Scientist: The target is a winged helix DNA-binding protein: MSESHNDDVLWIMHMIMHRYRAKQFELLRDGNYDITHMEAKVLSYLGRYPGAVQGDLSRFMERDKAQLARLIKGLRDKSLLTSDPDAVDRRIMRLTLTEAGREVKKIMHLQGQELKKVAIEGLSEEEHQQLLSLVRRVYDNFEQQ

The starting design is a 65-residue minibinder: GLTQEQFQERFRRKKEALLAGARRVGPEAEREARALIAKARDEDEYEELLYTPEGTRLYERAYFN

The two are predicted to dock like this:
Amino acid sequence: MSESHNDDVLWIMHMIMHRYRAKQFELLRDGNYDITHMEAKVLSYLGRYPGAVQGDLSRFMERDKAQLARLIKGLRDKSLLTSDPDAVDRRIMRLTLTEAGREVKKIMHLQGQELKKVAIEGLSEEEHQQLLSLVRRVYDNFEQQ
Amino acid sequence: GLTQEQFQERFRRKKEALLAGARRVGPEAEREARALIAKARDEDEYEELLYTPEGTRLYERAYFN
Repeated sequence: MSESHNDDVLWIMHMIMHRYRAKQFELLRDGNYDITHMEAKVLSYLGRYPGAVQGDLSRFMERDKAQLARLIKGLRDKSLLTSDPDAVDRRIMRLTLTEAGREVKKIMHLQGQELKKVAIEGLSEEEHQQLLSLVRRVYDNFEQQ
Repeated sequence: GLTQEQFQERFRRKKEALLAGARRVGPEAEREARALIAKARDEDEYEELLYTPEGTRLYERAYFN
């Protein structure tokens, strides 16, 4: 009966991330852009790496080609990205945000900054720094594997 | 990276984990999990359903009971 994970830091961190993602999905559903969370991740990536090819995006998204093709088609149908031939090798199709796509990404960035504020609401500056330090130590233990 | 088979196996394991957790909660939670799983053709659709208010409540019950 005692399956409680209240004392398990890693389990709690897992559930915190679930709730954070759920809030991100809520903000997208409530917005005027009618995009999925995975579509939002594609827009974010292309904002950082304009002209990426599908292979680069596939590795980042951890999705197979068919799943990624559906995401790209959805964003193209919404006029949020385009594909254009590479200037040197025209067999390579590169993905870039449209002006509308860049605007959506800008709004998503602002929403993300607000979520960060919500996440630490009610913590003193000292409490925030203590949390950051402790979580960083946990993170570092996995990096030195 | 991953092959199509490896992606499908990852998706299958996620569904199995949710169902196993829901079974530990009870038959109503199991019914909810089966309904959610049945709606999802792929991992992206599964995540969209899982991160709704209903999906989040089910997920938390399945893992925090």

Where do they meet?

Colleague: The binder's helices 3 and 4 lie along a helical stretch of the target from Trp11 to Phe25, and helix 3 also reaches target Thr36 to Met38 and Arg63. Binder helix 1 meets the target's charged loop, Glu62 to Asp64. All structures and binding changes here are computational predictions, not observations.

Scientist: What does R10N do?

Colleague: Binder Arg10, in helix 1, forms a salt bridge with target Glu62 and hydrogen-bonds to its backbone, despite sitting near the like-charged Arg63. Predicted affinity is lower with asparagine, so arginine stays. The variant cannot be placed reliably, but the shorter, neutral side chain probably gives up that grip.

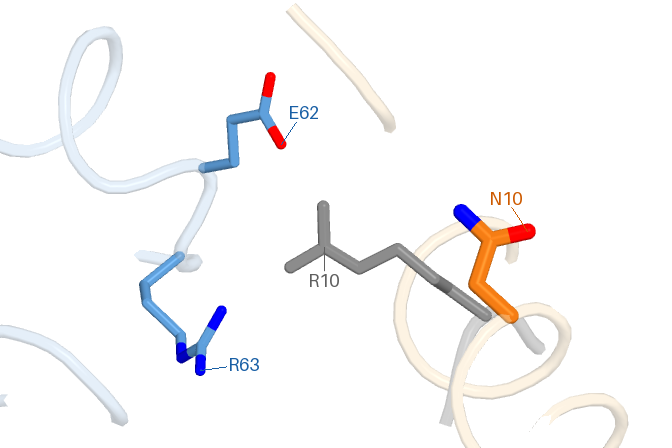
R10N beside target Glu62 and Arg63, with the old side chain gray, the new one orange and target residues blue. Throughout, dashed lines are the polar contacts of just the one model drawn; the description keeps to bonds found in a majority of the models.

Scientist: And L2I together with F7T?

Colleague: Binder Leu2, in a loop, has no lasting contact, while Phe7 in helix 1 rests against target Glu62, Arg63 and Asp64. The pair scores above the start and becomes the running best. Ile2 takes over that packing, and Thr7 hydrogen-bonds to target Asp64 and Gln67. A small hydroxyl plausibly suits this polar patch, though neither mutation can be credited alone.

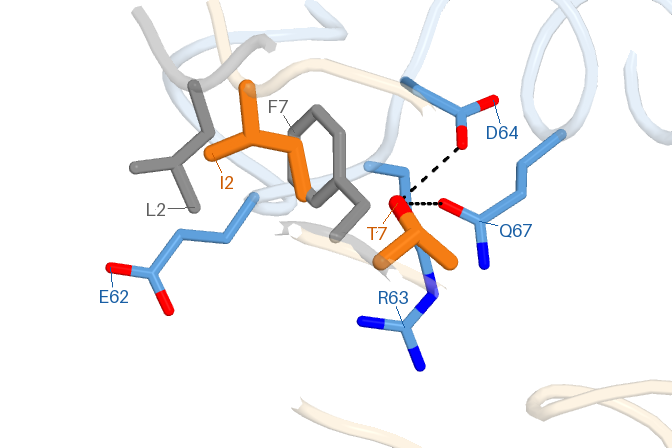
F7T and L2I with target Glu62, Arg63, Asp64 and Gln67.

Scientist: What about Y63V, in helix 4?

Colleague: Binder Tyr63 lies against target Trp11 and Met15, its backbone hydrogen-bonding to Trp11. Predicted binding is essentially unchanged, so the running best stands. Valine keeps only the Trp11 packing, suggesting the ring is dispensable.

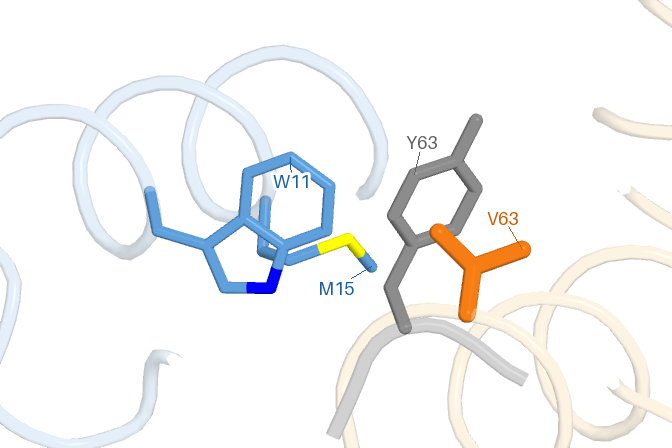
Y63V with target Trp11 and Met15.

Scientist: Suppose Y63V comes with Y46L and A62L?

Colleague: Binder Tyr63 has those same contacts, while Tyr46 in helix 3 and Ala62 in helix 4 have no consistent target partner. This variant outperforms the running best in silico, and all three mutations carry forward. Leu62 and Val63 meet target Met1, Val63 adds a backbone hydrogen bond with target His5, and Leu46 stays off the interface. Since Y63V alone is neutral, at least one leucine seems to matter, perhaps by helping engage the target's N-terminal tail.

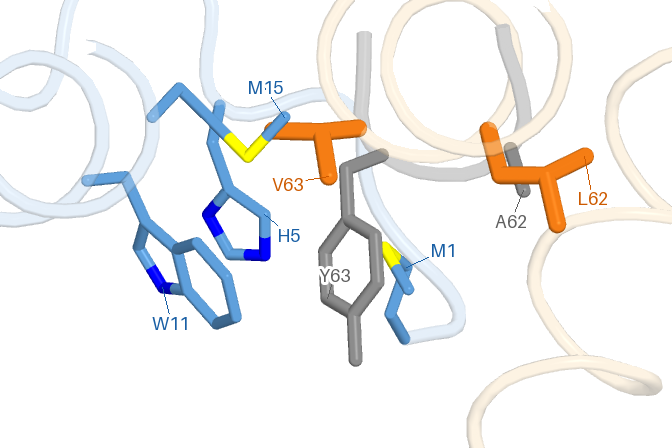
Y63V and A62L with target Met1, His5, Trp11 and Met15.

Scientist: How does Y59K fare?

Colleague: Binder Tyr59, in helix 4, contacts target Met1, His14, Met15 and His18, with a hydrogen bond to His14. Lysine is predicted to destabilize the complex. It keeps all but the Met1 contact, though other binder contacts with the tail also go. A flexible, charged chain probably covers this surface less well than a ring.

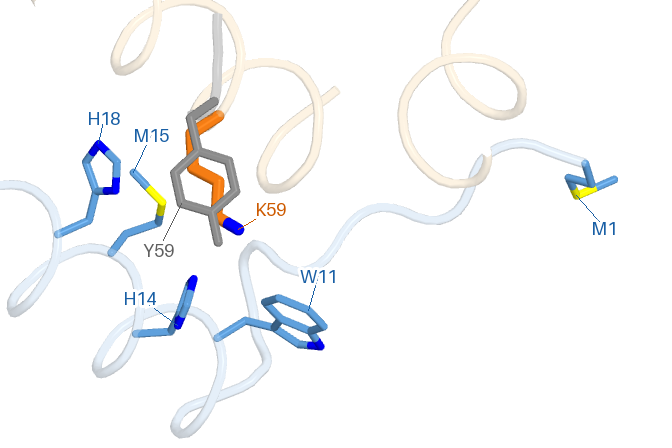
Y59K with target Met1, Trp11, His14, Met15 and His18.

Scientist: What happens with E47Q?

Colleague: Binder Glu47, in helix 3, makes a salt bridge with target Arg63. Predicted affinity is higher with glutamine, which is kept. It only grazes target His18, so its contacts don't explain the gain. Less charge crowding on this acidic binder helix is one possibility.

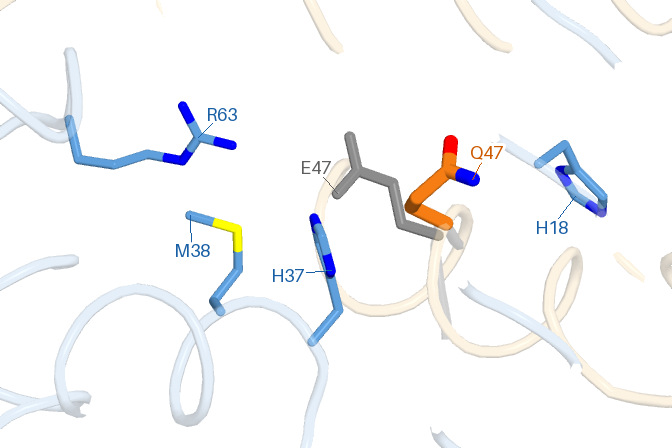
E47Q with target His18, His37, Met38 and Arg63.

Scientist: And L50I, in the same helix?

Colleague: The backbone of binder Leu50 hydrogen-bonds to target His18. The variant scores below the running best. Isoleucine hardly reaches His18, perhaps because branching close to the backbone shifts the local geometry.

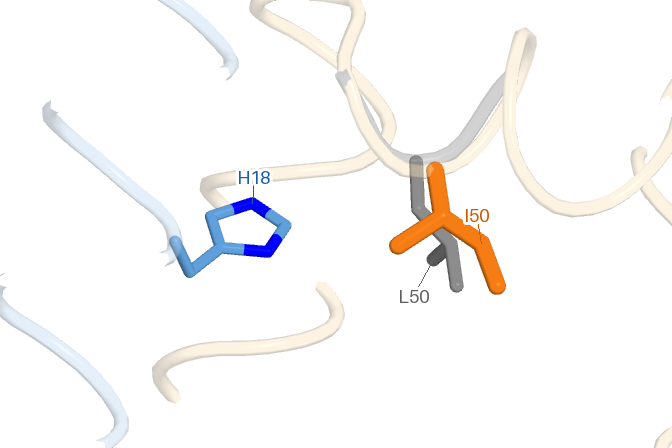
L50I with target His18.

Scientist: What of R24I, E48A and V63H together?

Colleague: Binder Arg24, in helix 1, touches target Ser2. Glu48, in helix 3, meets target Thr36 and His37 and hydrogen-bonds to the His37 backbone, while Val63 sits against target His5, Trp11 and Met15. Predicted binding is sharply reduced. Ile24 loses contact, Ala48 touches only target Phe25, and His63 keeps only the His5 packing. Lost hydrogen bonds and lost nonpolar packing could both contribute.

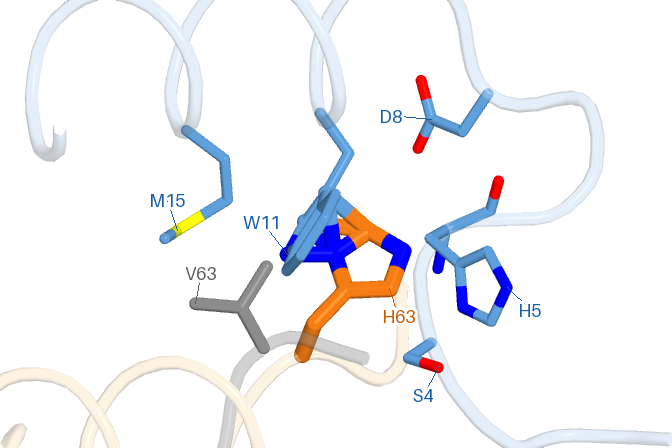
V63H with target Ser4, His5, Asp8, Trp11 and Met15.

Scientist: What does T7R do?

Colleague: Binder Thr7 hydrogen-bonds to target Asp64 and Gln67. Arginine underperforms it in silico. It forms a salt bridge with Asp64 and still bonds to Gln67, but binder Ile2 leaves the target's charged loop. The longer side chain may displace that packing.

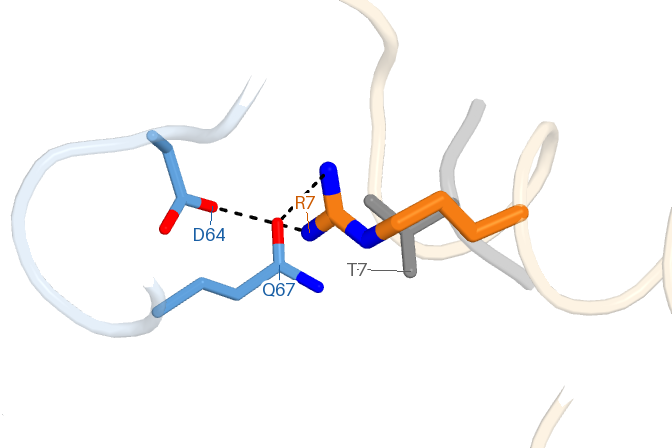
T7R with target Asp64 and Gln67.

Scientist: And E60M, V63F and F64I, all in helix 4?

Colleague: Binder Glu60 touches target Met15 and forms a salt bridge with Arg19. Binder Val63 and Phe64 also contact Met15, and their backbones hydrogen-bond to the target's tail. Predicted affinity is much lower. Met60 contacts target Met15, His18 and Arg19 without the salt bridge, Phe63 loses target His5, and Ile64 has no stable contact. This variant alone cannot apportion the loss.

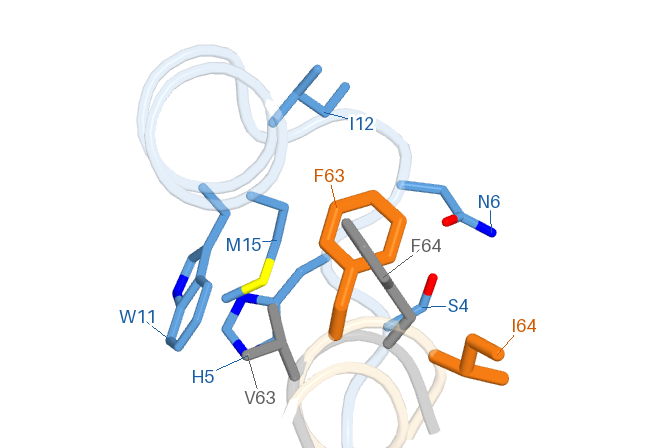
V63F and F64I with target Ser4, His5, Asn6, Trp11, Ile12 and Met15.

Scientist: How about T7K?

Colleague: This again replaces the binder threonine bonded to target Asp64 and Gln67. Predicted binding is reduced. Lysine pairs with Asp64, but binder Ile2 and Gln4 lose that residue, and binder Arg10 loses its bond to the target Glu62 backbone. As with arginine, a long cation seems to cost its neighbors more than it adds.

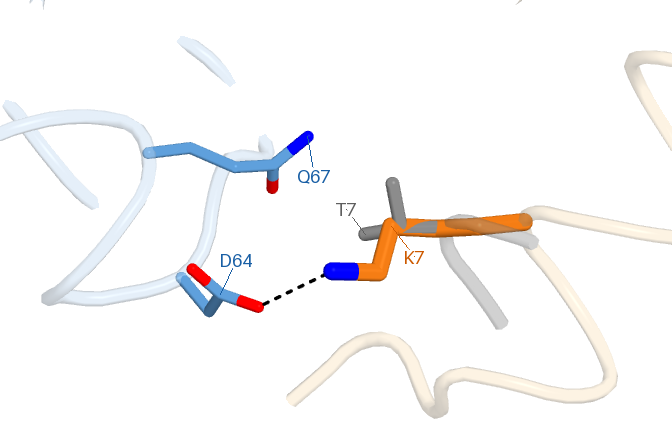
T7K with target Asp64 and Gln67.

Scientist: What comes of P53A?

Colleague: Binder Pro53, in helix 4, just brushes target Arg29. The variant scores about level with the running best and is not adopted. Alanine makes no persistent contact, so this position probably contributes little.

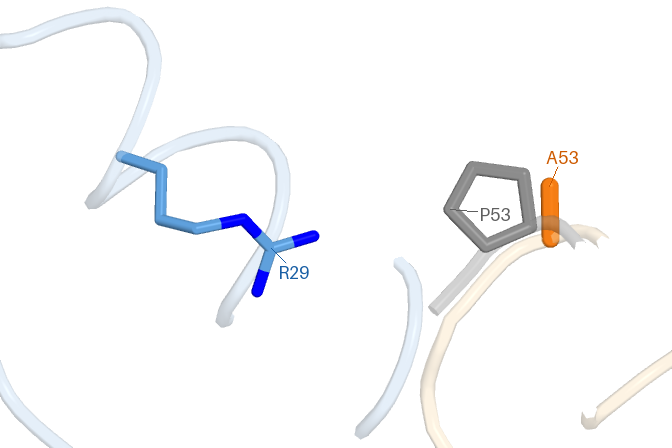
P53A with target Arg29.

Scientist: And I2L, E48R and Y51A combined?

Colleague: Binder Ile2 lies on the target's charged loop, Glu48 bonds to the target His37 backbone, and Tyr51 in helix 3 nestles among target His18, Arg21, Ala22 and His37. The variant scores far below the running best. No dependable binding arrangement emerges. Removing a large ring and reversing a charge are both plausible causes, but their effects cannot be separated.

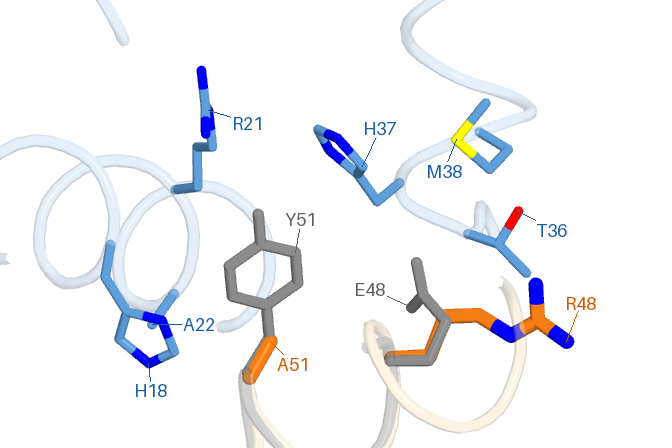
Y51A and E48R laid onto the earlier design's pose, with target His18, Arg21, Ala22, Thr36, His37 and Met38.

Scientist: What about G1A, R24E and Y51E?

Colleague: The backbone of binder Gly1 hydrogen-bonds to target Ser58, Arg24 touches target Ser2, and Tyr51 fills the site just described. The set is predicted to destabilize the complex greatly. Ala1 scarcely meets Ser58, and Glu24 loses contact. Glu51 gains a salt bridge to target Arg21 and a hydrogen bond to His37, but loses His18. These polar contacts may not replace aromatic packing, though the other mutations could share the blame.

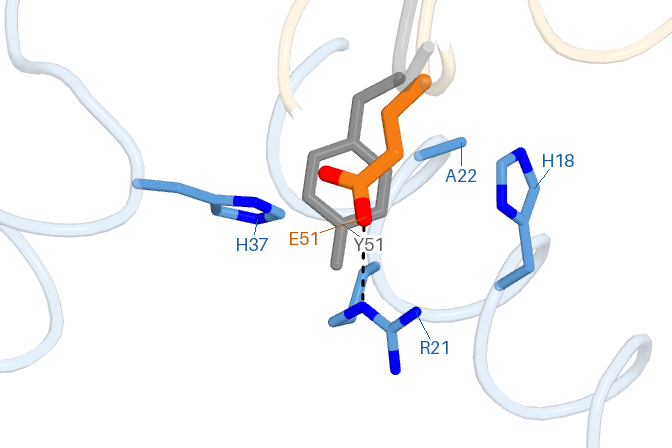
Y51E with target His18, Arg21, Ala22 and His37.

Scientist: How does F64S do?

Colleague: Binder Phe64 leans on target His5, Asn6 and Met15, with backbone hydrogen bonds to Ser4 and Asn6. Serine gives lower predicted affinity. It merely skims target Glu3, His5 and Trp11, and is probably too small to span the tail and Met15.

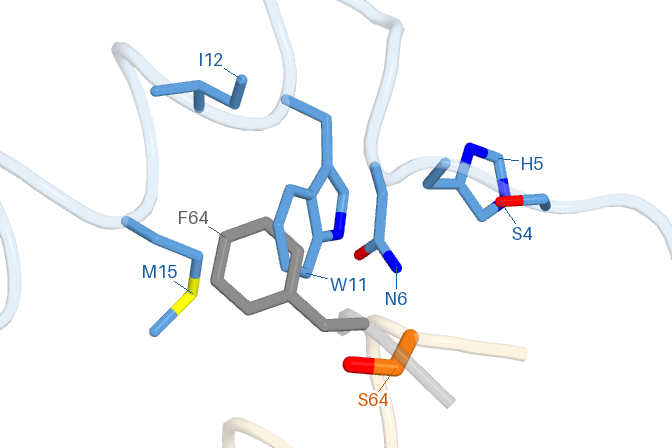
F64S with target Ser4, His5, Asn6, Trp11, Ile12 and Met15.

Scientist: And E48D?

Colleague: Binder Glu48 contacts target Thr36 and His37 and bonds to the His37 backbone. Predicted binding is improved, making this the running best. Aspartate keeps those contacts and adds a hydrogen bond to the histidine itself, while binder Asp44 and Gln47 also settle against it. The shorter acid likely lets helix 3 fit more closely.

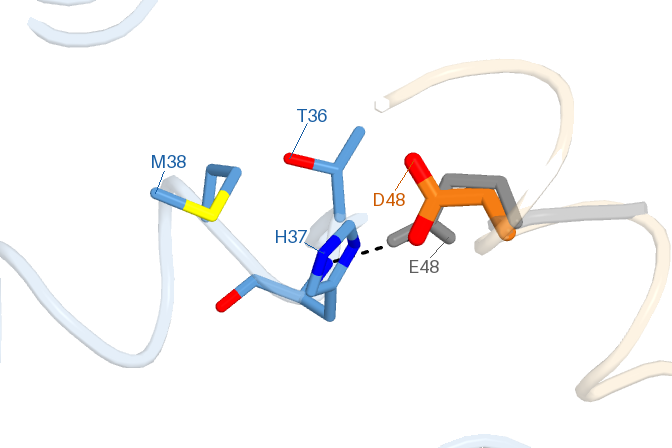
E48D with target Thr36, His37 and Met38.

Scientist: What does E60M do on its own?

Colleague: Binder Glu60 touches target Met15 and pairs with Arg19. Methionine underperforms it in silico by a wide margin. It lies against target Met15, His18 and Arg19, but the salt bridge is gone, as is the backbone bond between binder Val63 and target His5. The charge pair probably anchors helix 4, and its loss may explain much of the earlier result with V63F and F64I.

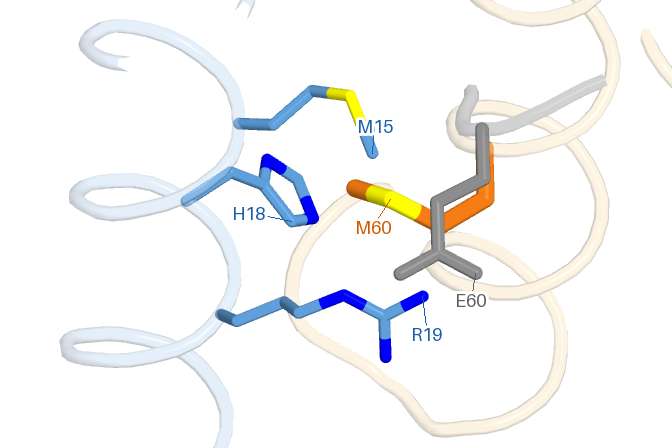
E60M with target Met15, His18 and Arg19.

Scientist: What about Q4W?

Colleague: Binder Gln4, in helix 1, rests on target Asp64. Predicted affinity is about the same, so glutamine stays. Tryptophan makes only glancing contact with Asp64, so its bulk apparently finds little to cover.

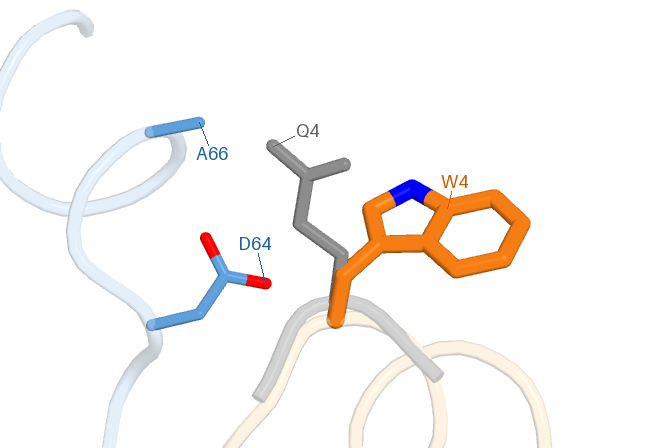
Q4W with target Asp64 and Ala66.

Scientist: Which design comes out best overall?

Colleague: The one carrying L2I, F7T, Y46L, E47Q, E48D, A62L and Y63V. Its predicted affinity is far higher than the start's, and its interface is modelled with confidence. Its sequence is: GITQEQTQERFRRKKEALLAGARRVGPEAEREARALIAKARDEDELQDLLYTPEGTRLYERLVFN

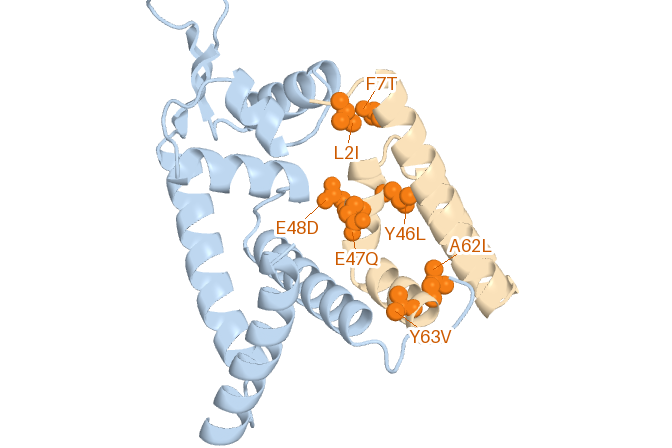
The whole final complex, with the target pale blue, the binder pale orange and side chains that differ from the start as orange spheres.

Scientist: So what does this target want from a binder?

Colleague: Along the target's helix, the predictions favor glutamate at binder position 60, facing target Arg19, and aromatic rings at 59 and 64 around target Met15. They prefer leucine to isoleucine at 50. Binder Tyr51 also looks important, and Leu62 with Val63 appears to suit the target's tail, though that evidence comes from combined mutations.

Near target His37, they favor a short acid at binder position 48 and neutral glutamine at 47. At the target's charged loop, they favor binder Arg10, and a small, polar Thr7 alongside Ile2.

They argue against long cations at binder position 7, lysine at 59, serine at 64 and, especially, trading the acid at 60 for methionine. A new salt bridge does not ensure better predicted binding when the packing around it is lost.